# A minibinder against a Bacillota PTS sugar transporter

A methionine projects from one helix of the target, a PTS sugar transporter from Bacillota, and meets both helices of a 65-residue minibinder. All structures here are computed, and every verdict on binding comes from a prediction about the interface, with nothing measured.

Target sequence: MIKLLRVDYRLVHGQVAISWSRHIGADCILVANDEVAKDEMRQSMLRLSKPQGMKLVIKSIEDSVKSIKSGVTDKYKMFIVVNNIQDVERLAKEIPELNYVNLGVLPANENTKALSKAINVTSEDVKTLKKLLAKNIEIDIQQVPTEAITHVDEKLLES

Starting binder: SQRERQRLMQAMQAIVRALIDRLWELPPGSPAARAILELLRDMAKIAKALFGDEFDGQEDDQAFN

Co-folded model of the target and the binder:
């Protein structure tokens, strides 16, 4: 069962990942990322950083979809992490149970605008977030579990 | 002993988590970030040599098979 889908450009970030895993009662972290799935060094770093008592599984987006659709993941309390908003859309197109998205951290660059101090989005990201909202997917900004939630709606995306 | 081995593994994991957190605070490609990446690579090699299967992700990946 999917407990949370989180967007964080760092994927699994130290104490934040531990806090979120405990908060949602997760027993498995799925790192869904095409680049990491091909990079043994990044996989080793992520496995060394995993919370104790948790399973950590690393797969491409395509293989993540295949695993979830097969039902093999149903017995786990899944914490899914992606590092970009486009990969949220790739998962949501294939997994109808995805109806909630946590935006954790996305950094600023020359092509982004701030939705919050922690969440910076490109114009393409805004288009994708609008599509997700139109599918009745709830999208919240919350970096850590103790922080107040900022709800994402079309008004925020156009501000 | 098994307790000492487990304490060493936990200490290594804590250091790795702190290094990864520090890495993300640094400019990408900076000399400090590159130095941390090299240290992480060395620590991963050491952890694999010392703890072998406990850091082998194949068992975790097979949970989805």
């Amino acid at each position: 069962m999917i407990k949370l889908l989180r967007v964080d450009y760092r994927l699994v970030h130290g104490q934040v990942a531990i806090s979120w895993s405990r908060h949602i009662g997760a027993d498995c972290i799925l790192v869904a990322n095409d680049e990491v799935a091909k990079d043994e060094m990044r996989q080793s770093m992520l496995r060394l950083s995993k919370p104790q008592g948790m399973k950590l599984v690393i797969k491409s987006i395509e293989d993540s979809v295949k695993s979830i659709k097969s039902g093999v993941t149903d017995k786990y309390k899944m914490f899914i992490v992606v590092n970009n908003i486009q990969d949220v859309e790739r998962l949501a197109k294939e997994i109808p149970e995805l109806n909630y998205v946590n935006l954790g951290v996305l950094p600023a660059n020359e092509n982004t605008k701030a939705l919050s101090k922690a969440i910076n989005v490109t114009s393409e990201d805004v288009k994708t977030l609008k599509k997700l909202l139109a599918k009745n997917i709830e999208i919240d900004i919350q970096q850590v579990p103790t922080e107040a939630i900022t709800h994402v709606d079309e008004k925020l995306l156009e501000s | 002993s098994q307790r000492e081995r487990q304490r060493l593994m936990q200490a290594m994991q804590a250091i790795v988590r702190a290094l990864i957190d520090r890495l993300w605070e640094l400019p990408p490609g900076s000399p400090a970030a590159r130095a941390i990446l090299e240290l992480l690579r060395d620590m991963a090699k050491i952890a694999k040599a010392l703890f072998g299967d406990e850091f082998d992700g194949q068992e975790d990946d097979q949970a989805f098979n």

That methionine is target Met45. Each step below compares a variant with the parent, the best design up to that point.

## The binder's helices

Does the A11L variant retain less affinity for the target than the parent? No, it is predicted to retain about the same. Position 11, in the binder's first helix, makes no lasting target contact as alanine or as leucine, so the larger side chain appears to have nothing to engage. The parent stays.

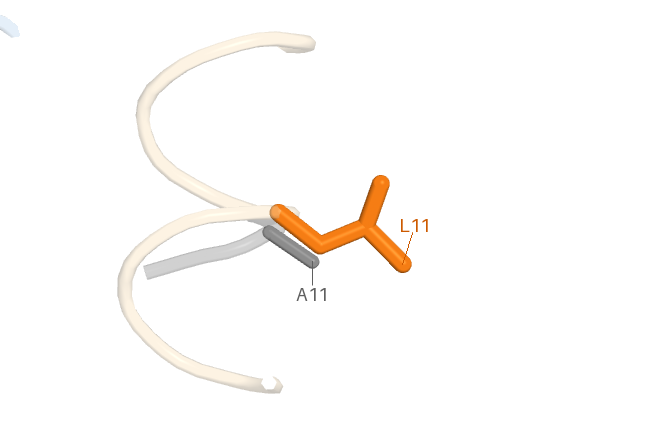
Close-up of A11L, with the old side chain gray and the new one orange; target residues, blue in these views, are too distant to be drawn here. These views use one predicted model apiece and draw its polar contacts as dashes; some don't hold up in repeat predictions, and the text doesn't count them.

Does the I20V/R41M variant show enhanced affinity over the parent? No, its computed affinity is comparable. In the parent, Ile20 of the first helix rests on target Met45, and Arg41 of the second lies against target Met41. Neither replacement can be placed reliably, so the contacts do not explain the tie. Neither change is kept.

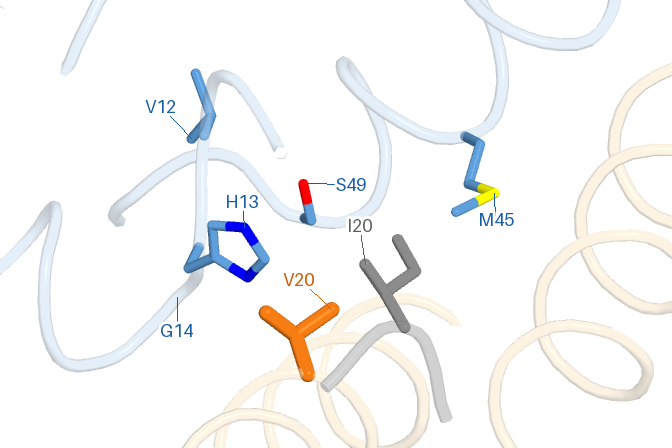
I20V with target Val12, His13, Gly14, Met45 and Ser49.

## The loop beside target Arg47

Does Q58K compromise recognition of the target? No, predicted recognition improves. Gln58, in the loop after the binder's second helix, has no stable partner on the target. Lys58 forms a salt bridge with target Glu40 and lies along target Arg47, contacts that suit a long hydrocarbon stem with a positive tip.

Binder Asp56 also gains a hydrogen bond to target Ser44 and contact with target Arg47. Farther away, binder Trp24 reaches target His13, while binder Arg17 loses its hydrogen bond to the backbone of target Lys50. Part of the benefit may therefore come from a better-seated loop. Q58K is carried forward.

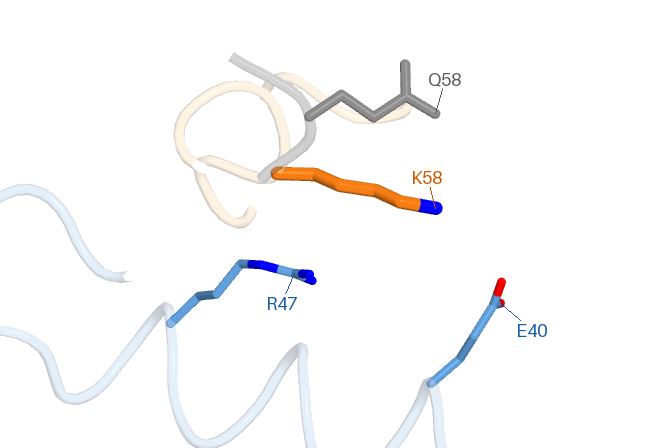
Q58K with target Glu40 and Arg47.

Does the D56L/D61S variant retain less affinity than the parent? Yes, it is predicted to retain less. Both binder aspartates form salt bridges with target Arg47, and Asp56 also hydrogen-bonds to target Ser44. The positions of the new side chains are uncertain, but neither is charged, so lost pairing with the arginine is a plausible cause. This step cannot divide the cost between the changes, and both are dropped.

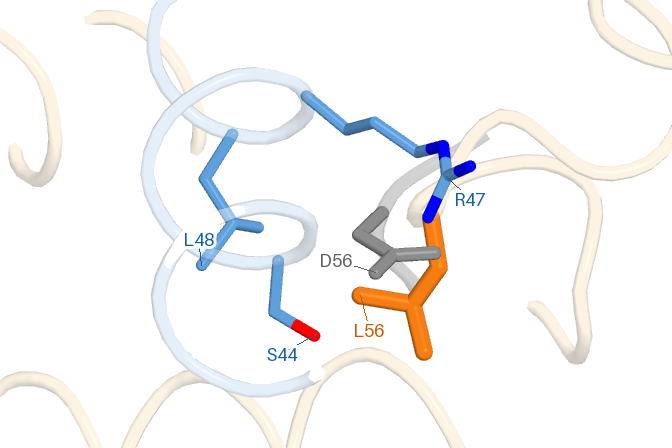
D56L with target Ser44, Arg47 and Leu48.

## The second helix and the tail

Does the L40I/A63G variant show enhanced affinity over the parent? Yes, modelled affinity is greatly enhanced. In the binder's second helix, Leu40 only grazes target Met41 and Met45, whereas Ile40 sits against both. In the tail, the backbone hydrogen bond from position 63 switches from target Tyr76 to target Lys55.

Elsewhere, binder Pro28 settles onto target Tyr9 and Pro107, and binder Asp60 gives up its contacts with target Lys50, Lys55 and Leu56. Isoleucine's branching may fit the methionines better, and glycine may let the tail take a more favorable path, but neither change is tested alone. Both enter the parent.

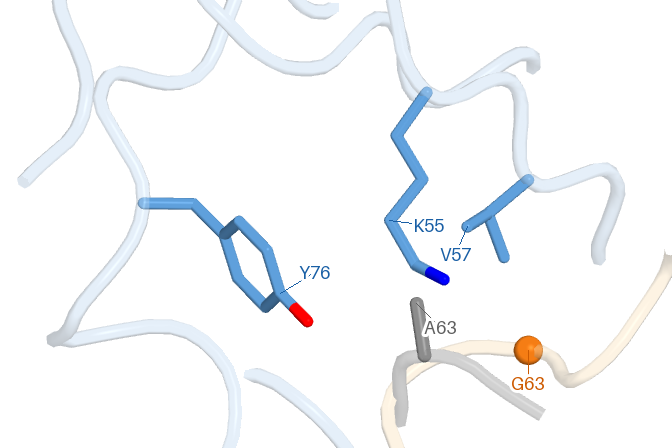
A63G with target Lys55, Val57 and Tyr76.

Does F64I compromise recognition of the target? Yes, in the prediction it does. Binder Phe64 occupies a largely nonpolar pocket. Isoleucine still touches target Val57, Val72, Thr73, Tyr76 and Met78, but no longer reaches Cys28, Leu30, Lys59 or Ser67. Since both side chains are hydrophobic, the pocket seems to favor the size and flat shape of the ring. Phe64 stays.

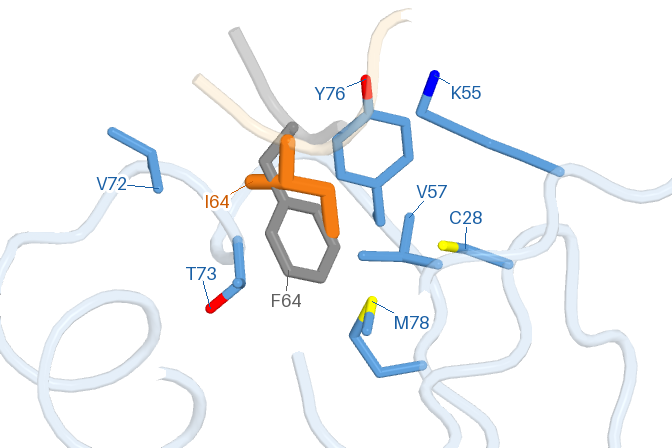
F64I with target Cys28, Lys55, Val57, Val72, Thr73, Tyr76 and Met78.

## The patch at target Ser44, Arg47 and Leu48

Does the variant with D56L alone retain less affinity than the parent? Yes, it is computed to retain far less. Binder Asp56 lies across target Ser44, Arg47 and Leu48, hydrogen-bonding to the serine and pairing with the arginine. Leucine keeps contact with Ser44 and Leu48 but makes neither polar interaction. Binder Lys58 also loses target Glu40 and Arg47, which suggests that the aspartate helps position the surrounding loop. The change is discarded.

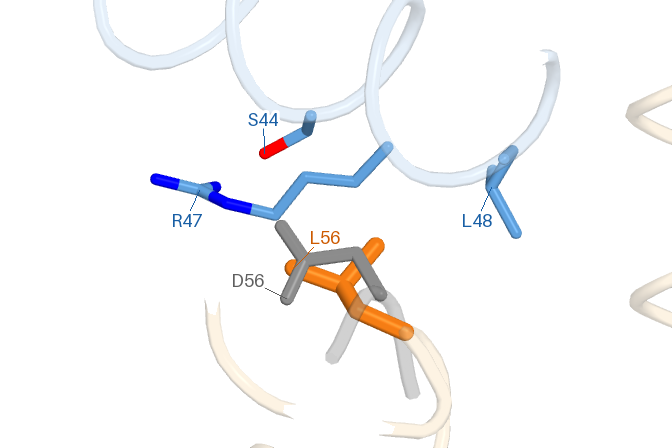
D56L as a single change, with target Ser44, Arg47 and Leu48.

Does the D56M variant show enhanced affinity over the parent? No, predicted affinity is sharply diminished. Methionine also rests on target Ser44 and Leu48 without the hydrogen bond or salt bridge, and binder Lys58 comes off target Arg47. A more flexible nonpolar chain apparently cannot stand in for the carboxylate, and the parent is unchanged.

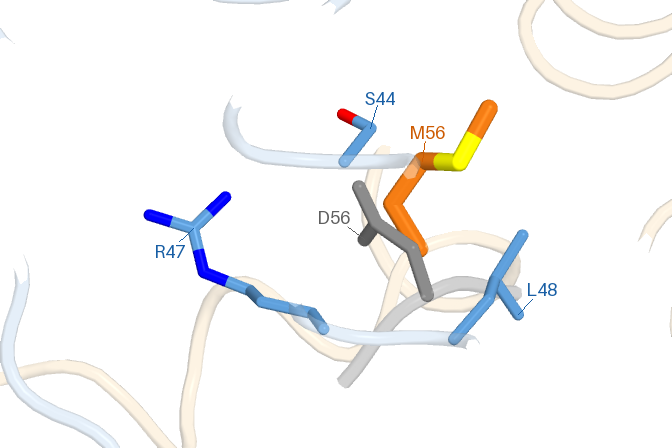
D56M with target Ser44, Arg47 and Leu48.

Does D56Y compromise recognition of the target? Yes, modelled recognition is severely compromised. Tyrosine touches target Ser44 and Leu48, but its hydroxyl does not reproduce the aspartate's polar contacts. Neighboring salt bridges also disappear, from binder Lys58 to target Glu40 and from binder Asp61 to target Arg47. Leucine, methionine and tyrosine together point to a need for a compact, negative side chain, and Asp56 remains.

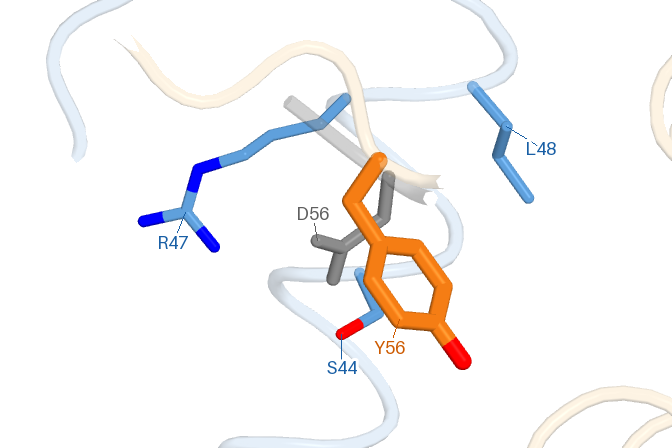
D56Y with target Ser44, Arg47 and Leu48.

## The connecting loop and the tip of the tail

Does the P28W/N65Y variant retain less affinity than the parent? Yes, it is expected to retain less. In the loop between the binder's helices, Trp28 contacts target Tyr9 and Pro107, as proline does. At the binder's end, Asn65 only brushes target Val72, while Tyr65 makes a backbone hydrogen bond to target Tyr76. These contacts do not account for the decline, although losing proline's rigidity could contribute. Neither change is kept.

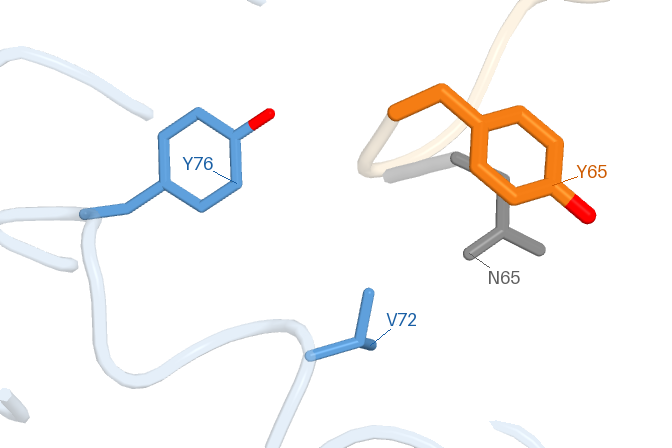
N65Y with target Val72 and Tyr76.

Does the L26Y/N65V variant show enhanced affinity over the parent? No, the two are predicted to be comparable. Leu26, in the binder's connecting loop, scarcely reaches target Tyr9, and its tyrosine replacement finds no consistent contact. Binder Val65 makes backbone hydrogen bonds to target Lys75 and Tyr76. As in the previous step, added backbone bonding at the tip comes with no net gain, though the accompanying change could mask one. The parent stands.

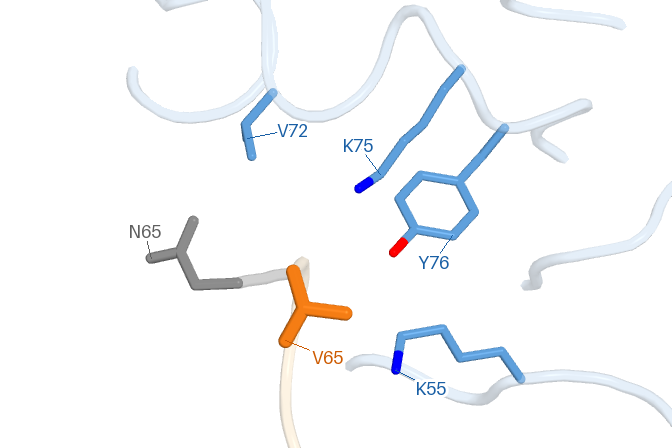
N65V with target Lys55, Val72, Lys75 and Tyr76.

## The helical faces and the adjoining loop

Does A44L compromise recognition of the target? No, computed recognition improves. Ala44, in the binder's second helix, touches target Met41, whereas leucine lies against target Ser44. The longer side chain probably fills the space between the binder and target helices more fully, although the exchange of partners alone does not establish this. A44L joins the parent.

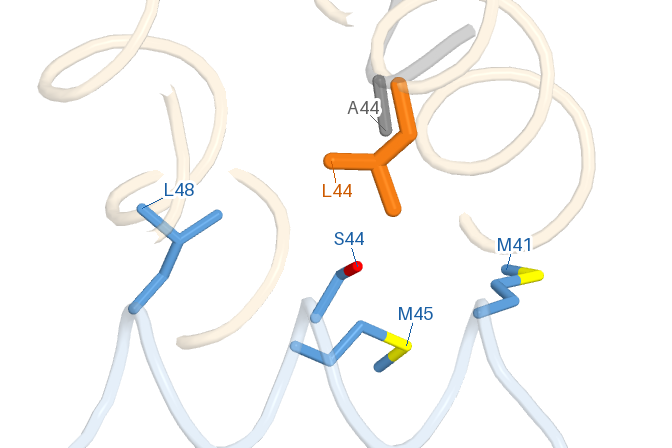
A44L with target Met41, Ser44, Met45 and Leu48.

Does the V16N variant retain less affinity than the parent? Yes, its predicted affinity is lower. Val16, in the binder's first helix, sits against target Leu48. Asparagine keeps that contact, and binder Ile20 now reaches Leu48 too. The likely cost is chemical, because a leucine side chain offers a polar amide no hydrogen-bond partner. Val16 is retained.

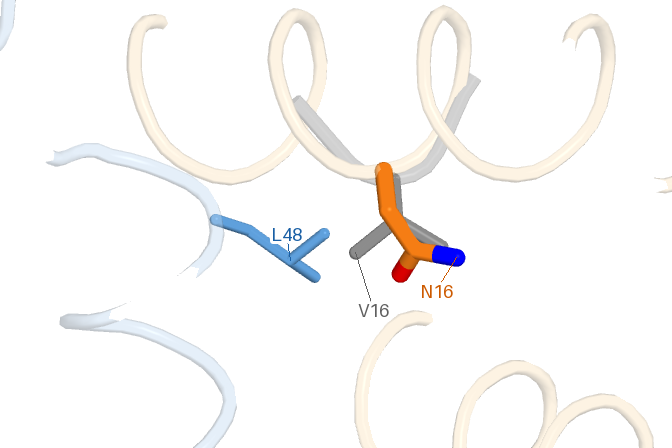
V16N with target Leu48.

Does the I20G/D56S variant show enhanced affinity over the parent? No, modelled affinity is greatly diminished. Binder Ile20 covers target Met45, which glycine hardly reaches. Binder Ser56 still touches target Ser44 but lacks the aspartate's hydrogen bond to it, along with the contacts to target Arg47 and Leu48.

Binder Pro28 also leaves target Tyr9 and Pro107, and binder Leu37 leaves target Met45. New contacts from binder Gln13 to target Leu48 and from binder Leu44 to target Met41 do not compensate. Lost packing and lost charge may both matter, in unknown shares, and the pair is dropped.

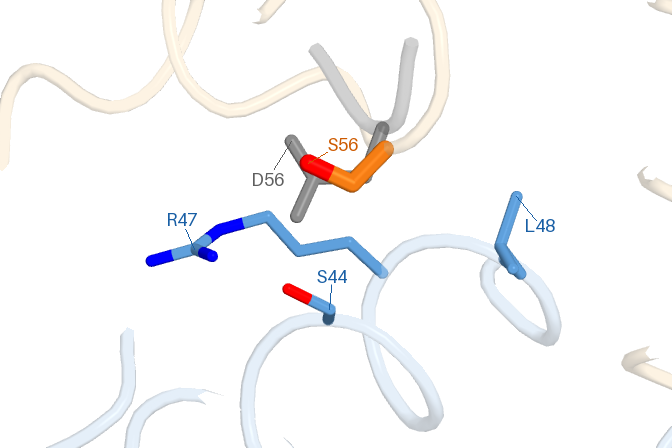
D56S with target Ser44, Arg47 and Leu48.

Does E25R/I46A compromise recognition of the target? No, predicted recognition is essentially unaffected. Position 25 in the binder's first helix and position 46 in its second make no persistent target contact before or after. That probably explains why reversing a charge and trimming a side chain matter so little. Neither change is carried forward.

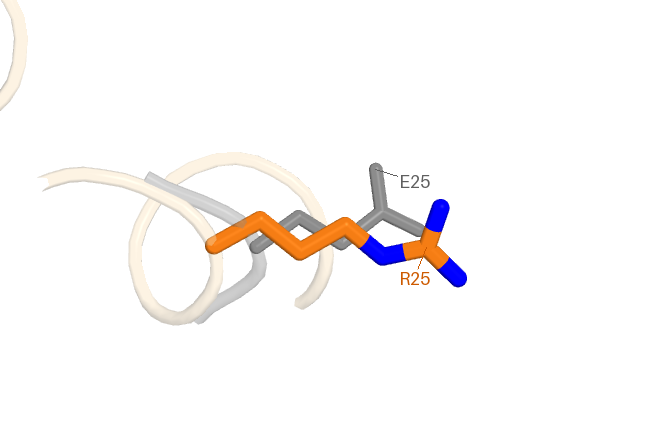
E25R, with no target residue near enough to be drawn.

Does the D56W/K58W variant retain less affinity than the parent? Yes, it is computed to retain less. Binder Trp56 lies against target Ser44 and Arg47 without the aspartate's hydrogen bond or salt bridge. Binder Lys58 rests on target Arg47 in this parent, but Trp58 finds no regular partner. Although binder Gln13 gains contact with target Leu48, aromatic bulk seems a poor exchange for the loop's polar interactions. The parent stays.

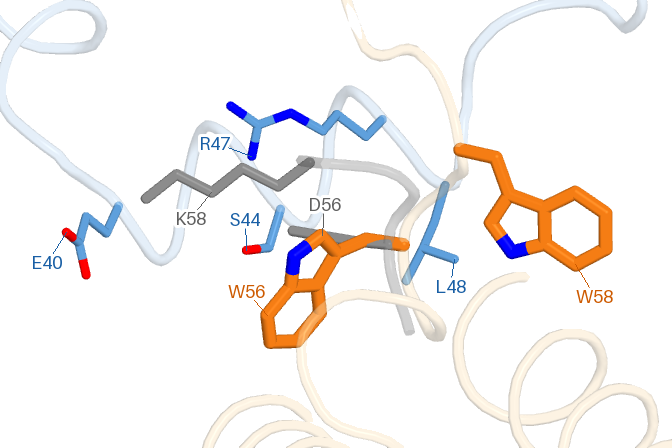
D56W/K58W with target Glu40, Ser44, Arg47 and Leu48.

## The whole interface

The best design overall carries L40I/A44L/Q58K/A63G. It is predicted to bind far better than the start, and its interface is modelled with confidence.

Final binder: SQRERQRLMQAMQAIVRALIDRLWELPPGSPAARAILELIRDMLKIAKALFGDEFDGKEDDQGFN

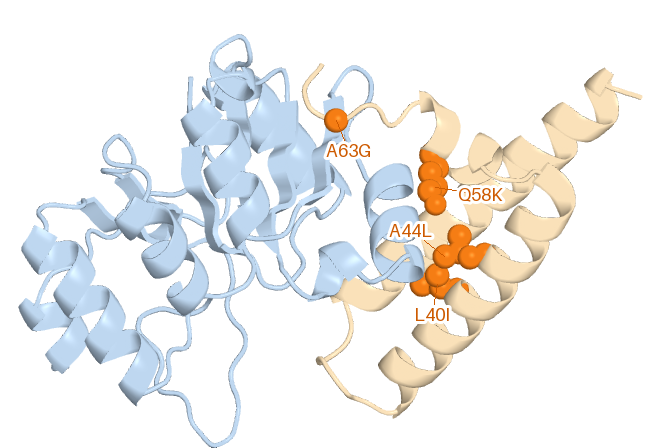
The final complex, with the target pale blue, the binder pale orange and the side chains that differ from the start as orange spheres.

The predictions favor nonpolar side chains along the target helix bearing Met45. Binder Ile20, Leu37 and Ile40 surround that methionine, binder Val16 and Phe55 meet target Leu48, and binder Leu44 rests on target Ser44. Binder Trp24 and Pro28 extend the interface to the target loop around Tyr9.

The clearest predicted preference is for aspartate at binder position 56, where it bonds to both target Ser44 and Arg47. Binder Asp61 and Lys58 engage the same arginine, although the lysine's salt bridge to target Glu40 is absent from the final model. In the tail, the favored arrangement is glycine at 63, tested only together with Ile40, followed by a phenylalanine that fills the target pocket.

The predictions argue against replacing Asp56 with an uncharged side chain, putting a polar one at position 16, or trading the ring at 64 for a smaller branched group. Changes at binder positions 11, 25 and 46, which make no sustained target contact, bring no expected gain.